# Redesigning a nanobody against a Streptomyces LexA family protein

A glutamate stands out on the target helix beneath this binder, a negative charge beside a surface rich in small alanines. The target is a LexA family protein from an unclassified Streptomyces, possibly just one domain of it, and the binder is a 126-residue nanobody. All structures and outcomes here are computed, not measured in a laboratory.

Target: MGCVIRLTARRLQILETITAHVAAHGVGPSIRELGGAVGLTSSSSVAHQLTQLERGGCLVRTGRAWSTAELTATAVRRLAASR

Starting binder: QVQLQESGGGLVQAGGSLRLSCAASGNISSIFAMGWYRQAPGKERELVASITSSGITIYADSVKGRFTISRDNAKNTVYLQMNSLKPEDTAVYYCAATTLEIIASRYGRVDPFAYWGQGTQVTVSS

Computed backbone of the complex, before any changes:
């Protein structure tokens, strides 16, 4: 059961932003790009949210950089349901 | 099936402004994001701006501060306000759209925008 953690408004905004960035650019946003897009001023706050989403089964990475992150299938369904 | 109709292109002097429109029809409730891409002669098509149905915007660095993407949900229309236009903005501008279903089926391995307009020419003279 992936992506069963609580999706706060902030977490949904992060997931939607990642999805939009992948759709637009073919890769996910960097920490800096994501922070700018969702209004978080601290890179550590952004990294913390991303780590929690990954540990919670909402994101997977193909490499070490956060720009390689994509939503899991369950996370996409939860994002669709929130809309 | 989603259909996209662009309008608003044309010829403008450098420093001027244009507003592009893209009206969506068909299965519009499924649209996750719409956006604008452009292609200049001899160059690859590049993202200009995109907007999700909830209003999240993404801009190419080259247009930040000059271009604004917006949507009118009642009209199912996305606009690109282009200010402070430069000759290097000259290109054919294409409206594009995608759905979460398309994105999920492709997992970002291929260009996830599947619906495209025919394009509208924007020419910026010096």

Numbering runs sequentially along each chain, not by an antibody scheme. The glutamate is target E16, and the binder's CDR loops lie across its helix and toward the target's C-terminal end. Every change is made in the binder, on the best design so far, called the template.

## Trial 1: A33I + S53R + D111N

Binder S53 in CDR2 hydrogen-bonds to target R83, while A33 in CDR1 and D111 in CDR3 have no steady contact. Once this variant is considered, binding is expected to increase, and it becomes the template.

I33 rests on target A20, and R53 hydrogen-bonds to the backbone of target L79 and lies against R83 despite their like charges. N111 makes no steady contact. The longer side chains probably help by reaching more surface, but this trial cannot divide the credit.

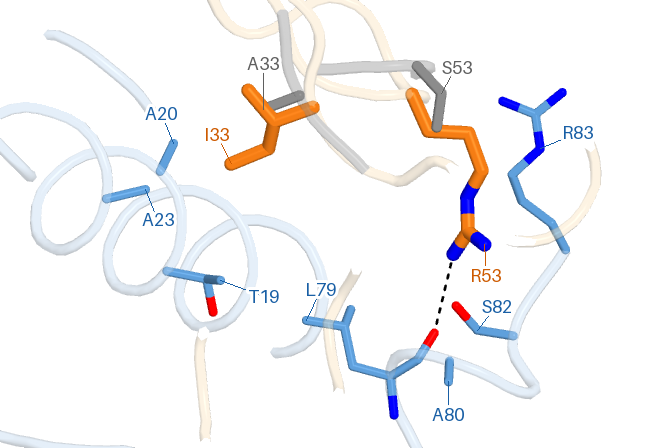
S53R and A33I near target A20, L79 and R83, with old side chains gray, new ones orange and target residues blue. These views use one predicted model apiece and draw its polar contacts as dashes; a bond that most other predictions lack is treated as absent in the text.

## Trial 2: I33L + S50Y + S54N

Binder I33 rests on target A20. In CDR2, S50 grazes target A24 and S54 hydrogen-bonds to E16. The model predicts impaired binding, so the template stays.

L33 and N54 keep the old contacts, and Y50 adds packing and hydrogen bonds to the target backbone at A20 and H21. However, binder I56 loses target T17 and I58 loses A24. The bulky tyrosine may crowd its neighbors, though it is not tested alone.

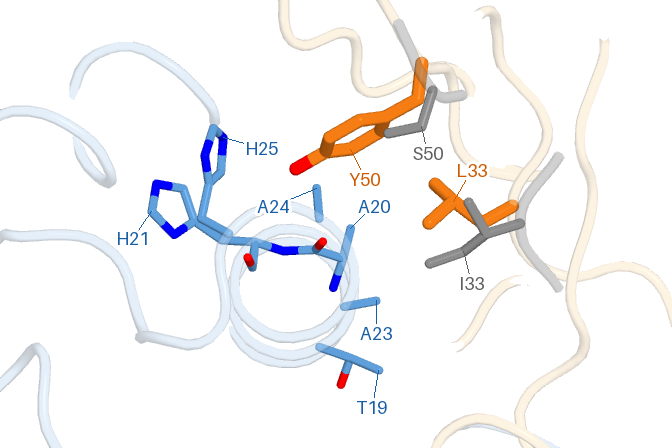
S50Y and I33L beside target A20, H21 and A24.

## Trial 3: R53S

Binder R53, which bonds to the backbone of target L79 and lies against R83, returns to serine. On a quick pass, the prediction is that this hurts binding, and arginine stays.

S53 only brushes R83, and binder S54 loses its backbone hydrogen bond to target E16. This isolates one part of trial 1: arginine's reach and hydrogen bonding apparently outweigh the nearby positive charge.

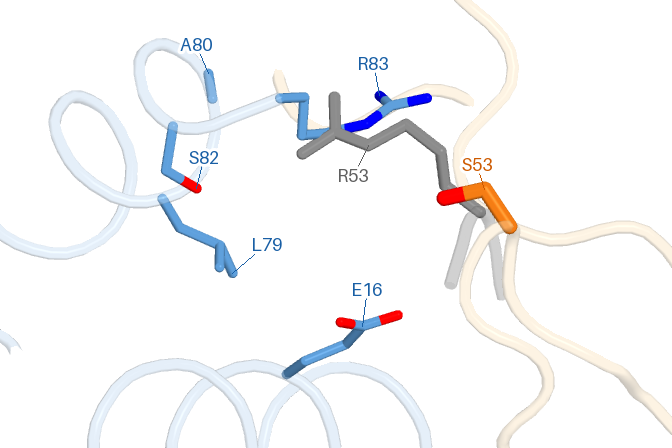
R53S near target E16, L79 and R83.

## Trial 4: I56N

Binder I56 in CDR2 lies against target E16 and T17. Against the target, I56N is predicted to perform far worse than the template.

N56 hydrogen-bonds to T17 but leaves E16, and binder S54 loses its backbone bond to that glutamate. An exposed hydrogen bond competes with water, so it probably repays little of the lost nonpolar cover.

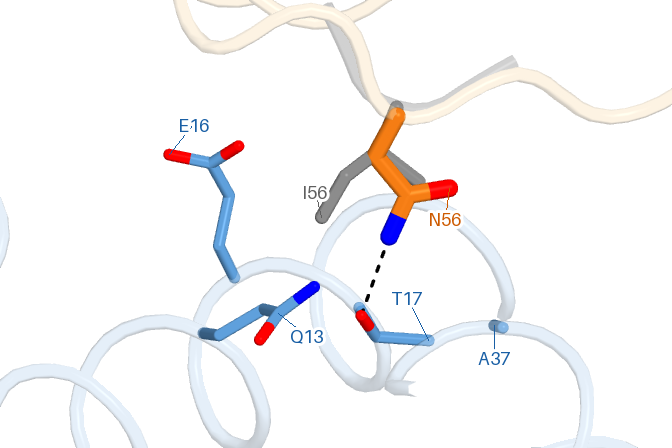
I56N beside target E16 and T17.

## Trial 5: P112I

Binder P112 in CDR3 sits on target A23. With P112I on the binder, predicted affinity decreases relative to the template.

I112 still touches A23, but binder I103 no longer does. Proline restricts the backbone, and may hold the loop in a shape that lets several side chains share this alanine.

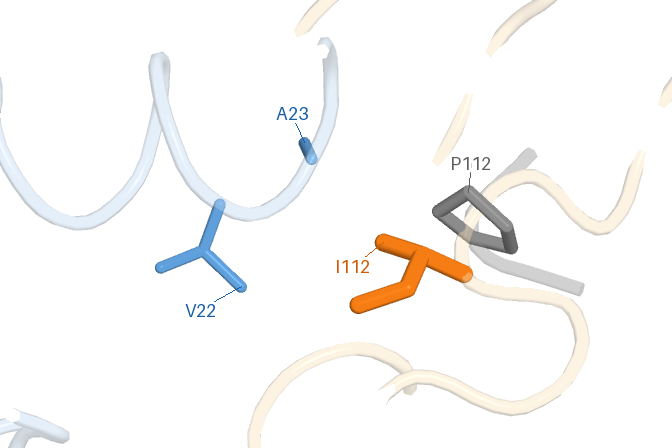
P112I next to target V22 and A23.

## Trial 6: I58W

Binder I58 in CDR2 spans target A20, H21, A24 and H25. With tryptophan in its place, binding is expected to decrease.

W58 hydrogen-bonds to H25 and keeps A24, but gives up A20 and H21. Binder R53 also stops packing against target R83. The large, flat ring seems to fit this stretch of helix less well than a compact branched chain.

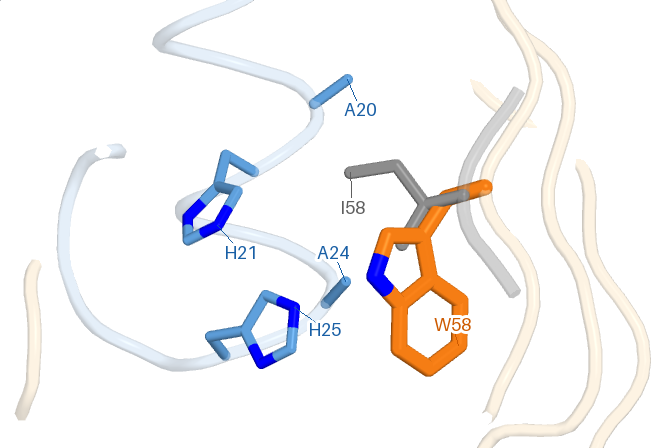
I58W over target A20, H21, A24 and H25.

## Trial 7: L100R

Binder L100 in CDR3 bridges target T19, L79 and A80. The model's output for L100R points to impaired binding.

R100 touches A80 and bonds to its backbone, but loses T19 and L79 and brings another positive charge near target R83. Binder I103 also slips off target A23. A nonpolar bridge between the helices probably suits this spot better.

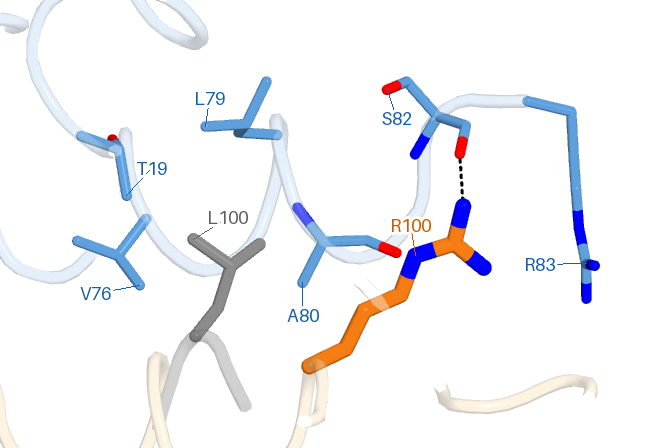
L100R among target T19, L79, A80 and R83.

## Trial 8: F32M + L100I + A104S

Binder F32 in CDR1 covers target E16, T19 and L79. In CDR3, L100 touches target T19, L79 and A80, and A104 touches V76. At first look, the predicted effect is weaker binding.

M32 keeps only L79, I100 keeps only A80, and S104 hardly reaches V76. Each change looks conservative, yet each thins the packing, and any of them could contribute.

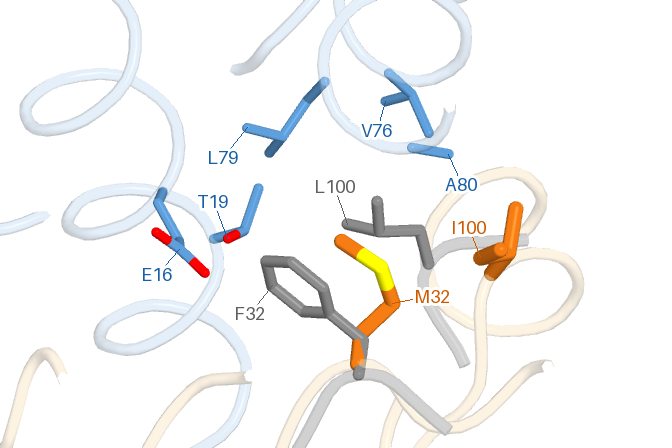
L100I and F32M near target E16, T19, L79 and A80.

## Trial 9: F32Y + R53M + F113I

Binder F32 covers target E16, T19 and L79, R53 bonds to the L79 backbone, and F113 in CDR3 rests on target A23. This variant is predicted to perform far worse than the template.

The binder shifts on the target. Y32 hydrogen-bonds to E16 but leaves T19 and L79, M53 cannot make arginine's bond, and I113 has no steady contact. Weakening several supports together probably explains the movement.

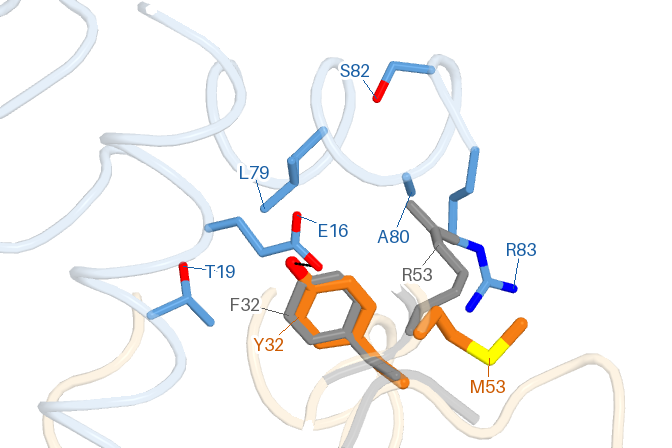
F32Y and R53M near target E16, L79 and R83.

## Trial 10: I103Q

Binder I103 in CDR3 lies across target T19 and A23. With I103Q, computed affinity falls far below the template's.

Q103 keeps T19 but loses A23 and gains no hydrogen bond. The size of the drop suggests that a polar amide is a poor match for this methyl-rich surface.

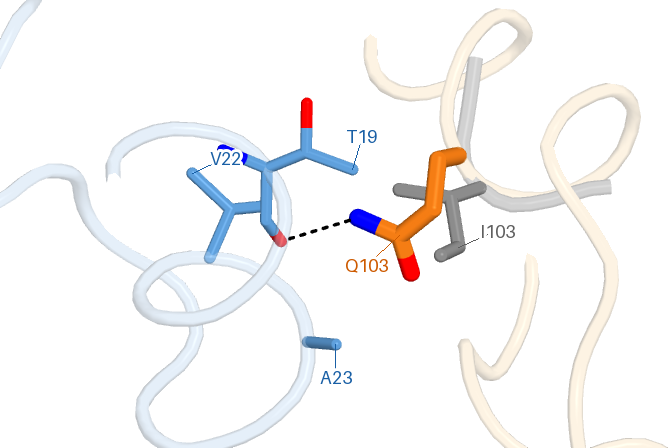
I103Q beside target T19, V22 and A23.

## Trial 11: A104R

Binder A104 touches only target V76. Once A104R is considered, binding is expected to increase, and the change joins the template.

R104 stretches along target T72, A73 and V76 and hydrogen-bonds to the backbone of L71. Arginine's hydrocarbon stem can pack while its tip donates hydrogen bonds. Here it likely helps because it adds contacts while keeping the one alanine made.

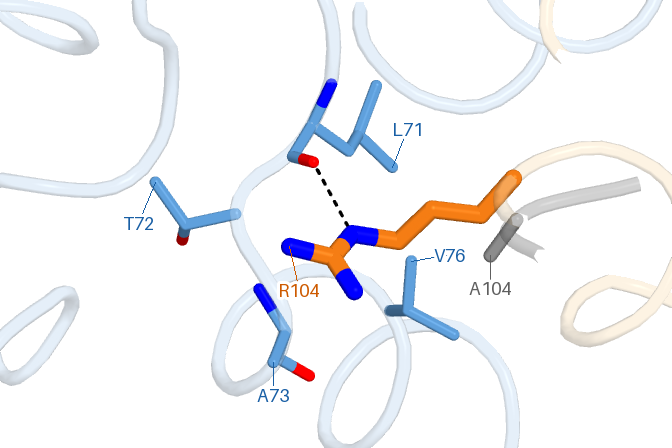
A104R along target L71, T72, A73 and V76.

## Trial 12: S54G

Binder S54 hydrogen-bonds to target E16 through both side chain and backbone. The model predicts improved binding for S54G, which is carried forward.

G54 keeps only the backbone bond. Nearby, binder T52 gains contact with target A20, and I33 moves from A20 to T19. Glycine may let the CDR2 turn settle more comfortably, though the contacts alone do not explain the gain.

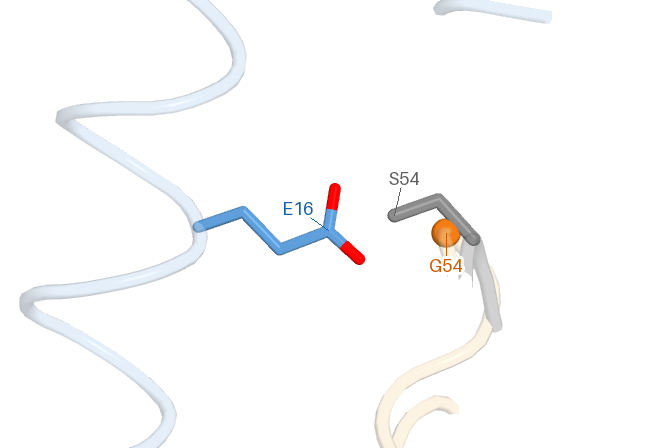
S54G beside target E16.

## Trial 13: R53G + R104L + F113W

In the current template, binder R53 bonds to the backbone of target L79, A80 and S82. R104 bonds to target L71 and lines T72, A73 and V76, while F113 rests on A23. A quick reading of the prediction shows binding badly hurt.

G53 and W113 scarcely meet the target, and L104 keeps only A73 and V76. Losing both arginines' bonds to the target backbone is a plausible cause, although the tryptophan may add to it.

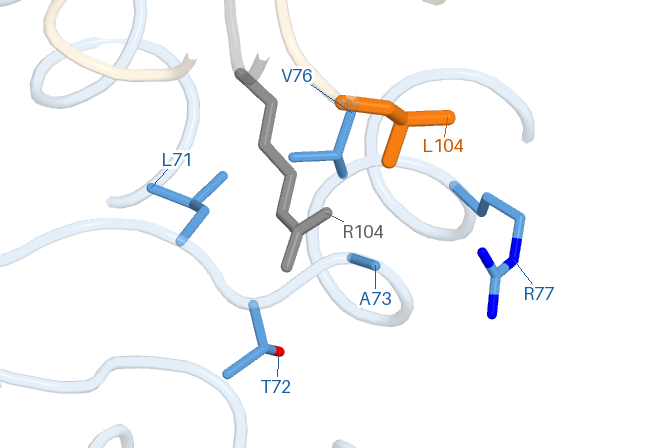
R104L near target L71, T72, A73 and V76.

## Trial 14: G108L

Binder G108 in CDR3 grazes target V22 and G26. Against the target, G108L is predicted to perform on par with the template, which keeps its glycine.

L108 merely skims target G26 and V27. Elsewhere, binder F32 and I103 gain packing, while R53 and Y107 lose some contacts. The position seems peripheral, with gains and losses roughly cancelling.

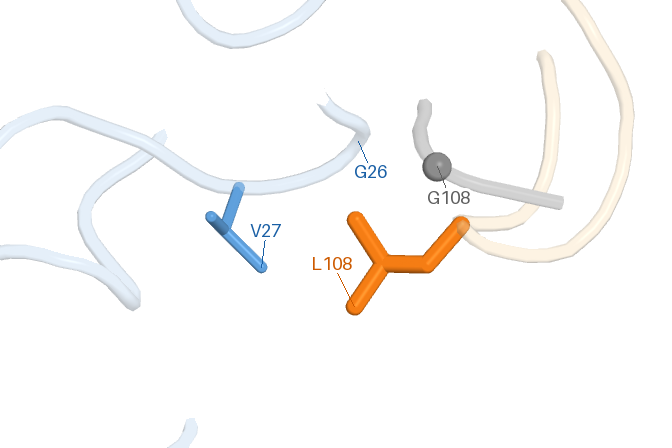
G108L near target G26 and V27.

## Trial 15: R53S + R104L + A114G

Binder R53 bonds to the backbone of target L79, A80 and S82, and R104 to that of L71. A114 in CDR3 has no steady contact. With this variant, predicted affinity decreases sharply.

Both sets of bonds disappear, G114 stays clear of the target, and binder L100 loses target T19 and L79. Here F113 is intact, so the resemblance to trial 13 points further toward the arginines, without isolating either.

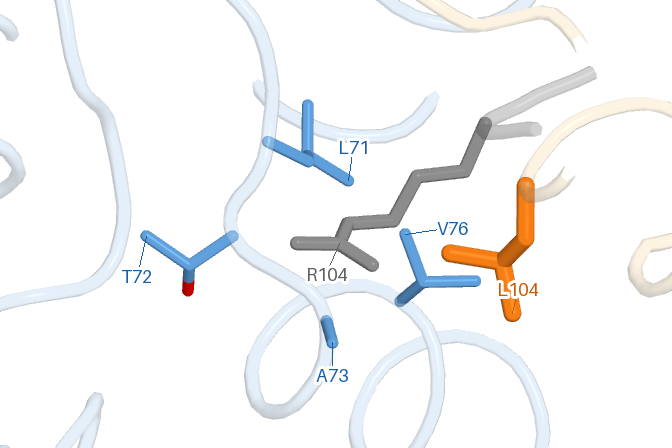
R104L beside target L71, T72, A73 and V76.

## Trial 16: R53Y + E101T + Y107E

Binder R53 holds the target backbone near the C-terminus. In CDR3, E101 brushes target V76, while Y107 lies on V22 and E70 and bonds to the backbone of A69 and L71. With these changes, binding is expected to decrease greatly.

The binder moves, Y53 and T101 make only glancing contact, and E107 makes no steady contact. Besides the loss of R53, repulsion between E107 and target E70 may contribute.

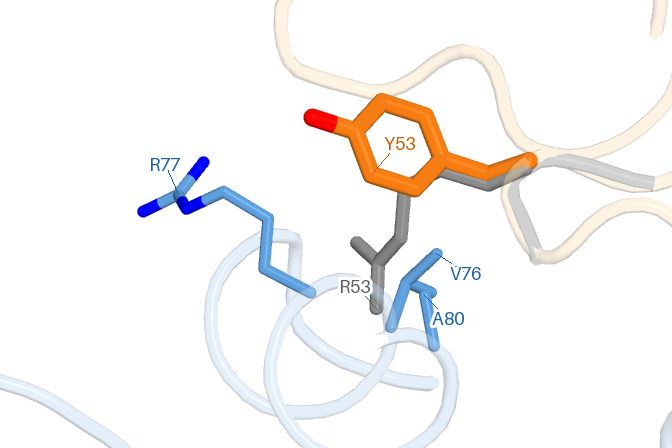
R53Y near target V76, R77 and A80, with the old binder laid onto the new pose.

## Trial 17: T52R + I56K + I58S

In CDR2, binder T52 hydrogen-bonds to target E16 and touches A20, I56 lies against E16, and I58 covers A20, H21 and A24. The model predicts severely impaired binding.

It cannot place the binder reliably, so no new contacts can be assigned. Positive charges near E16 might look attractive, but long chains at 52 and 56, with a small polar one at 58, probably spoil the close fit.

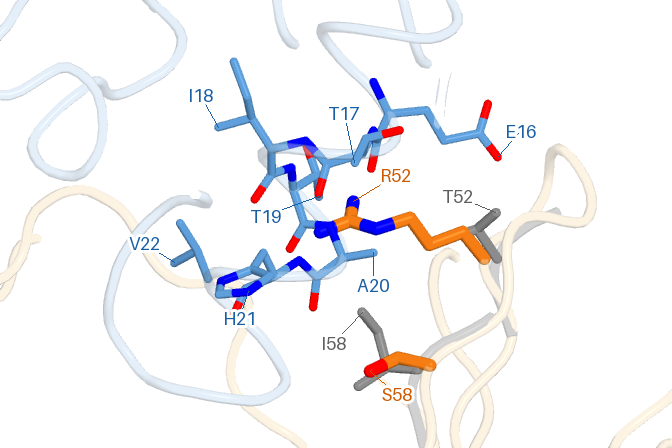
T52R and I58S near target E16, A20 and H21, with the variant laid onto the earlier design's pose.

## Trial 18: Y107L + G108T + F113I

Binder Y107 lies on target V22 and E70 and bonds to the A69 and L71 backbone. G108 grazes target V22 and G26, and F113 rests on A23. In brief, the changes are predicted to hurt binding greatly.

L107 keeps only E70, while T108 and I113 have no steady contact. Since position 108 tolerated leucine, the lost aromatic residues are the likelier cause.

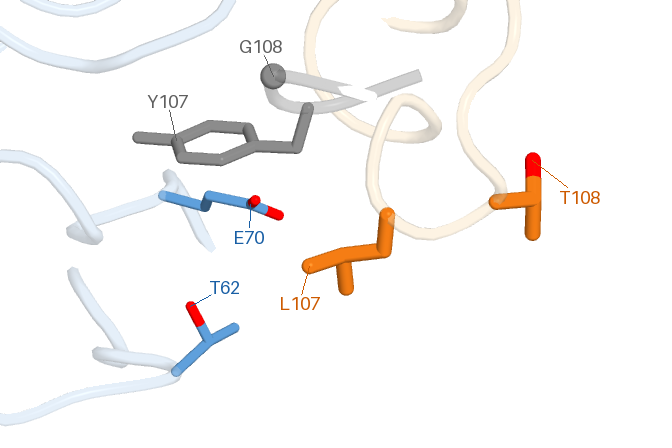
Y107L and G108T near target T62 and E70, with the old binder laid onto the new pose.

## What this target wants from a binder

The best design is the template from trial 12, carrying A33I + S53R + S54G + A104R + D111N. It is predicted to bind far better than the start, with a confidently modelled interface.

Final binder: QVQLQESGGGLVQAGGSLRLSCAASGNISSIFIMGWYRQAPGKERELVASITRGGITIYADSVKGRFTISRDNAKNTVYLQMNSLKPEDTAVYYCAATTLEIIRSRYGRVNPFAYWGQGTQVTVSS

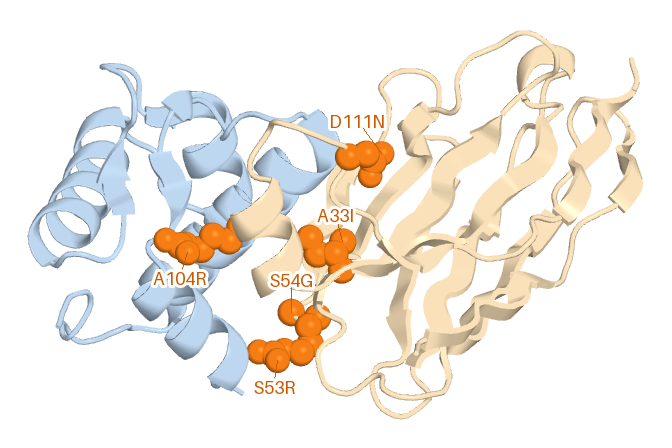
The final complex, with the target pale blue, the binder pale orange and side chains that differ from the start as orange spheres.

Along the target helix from E16 to A24, the predictions favor close, largely nonpolar packing from binder I56, I58, I103 and P112, with L100 bridging to target L79 and A80. Target E16 takes hydrogen bonds from binder T52 and the backbone at 54, where glycine is preferred to serine.

Toward the edges, the predictions favor arginines that reach the target backbone: binder R53 at L79, A80 and S82, and R104 at L71. Binder F32, I33, Y107 and F113 also contribute contacts, but their changes come only in combinations, so their individual value is less certain. N111 has no demonstrated role.

The predictions disfavor polar replacements at binder positions 56, 100 and 103, tryptophan at 58, and removing the arginine at 53 or the proline at 112. On this surface, a new hydrogen bond seems a poor trade when it costs existing packing.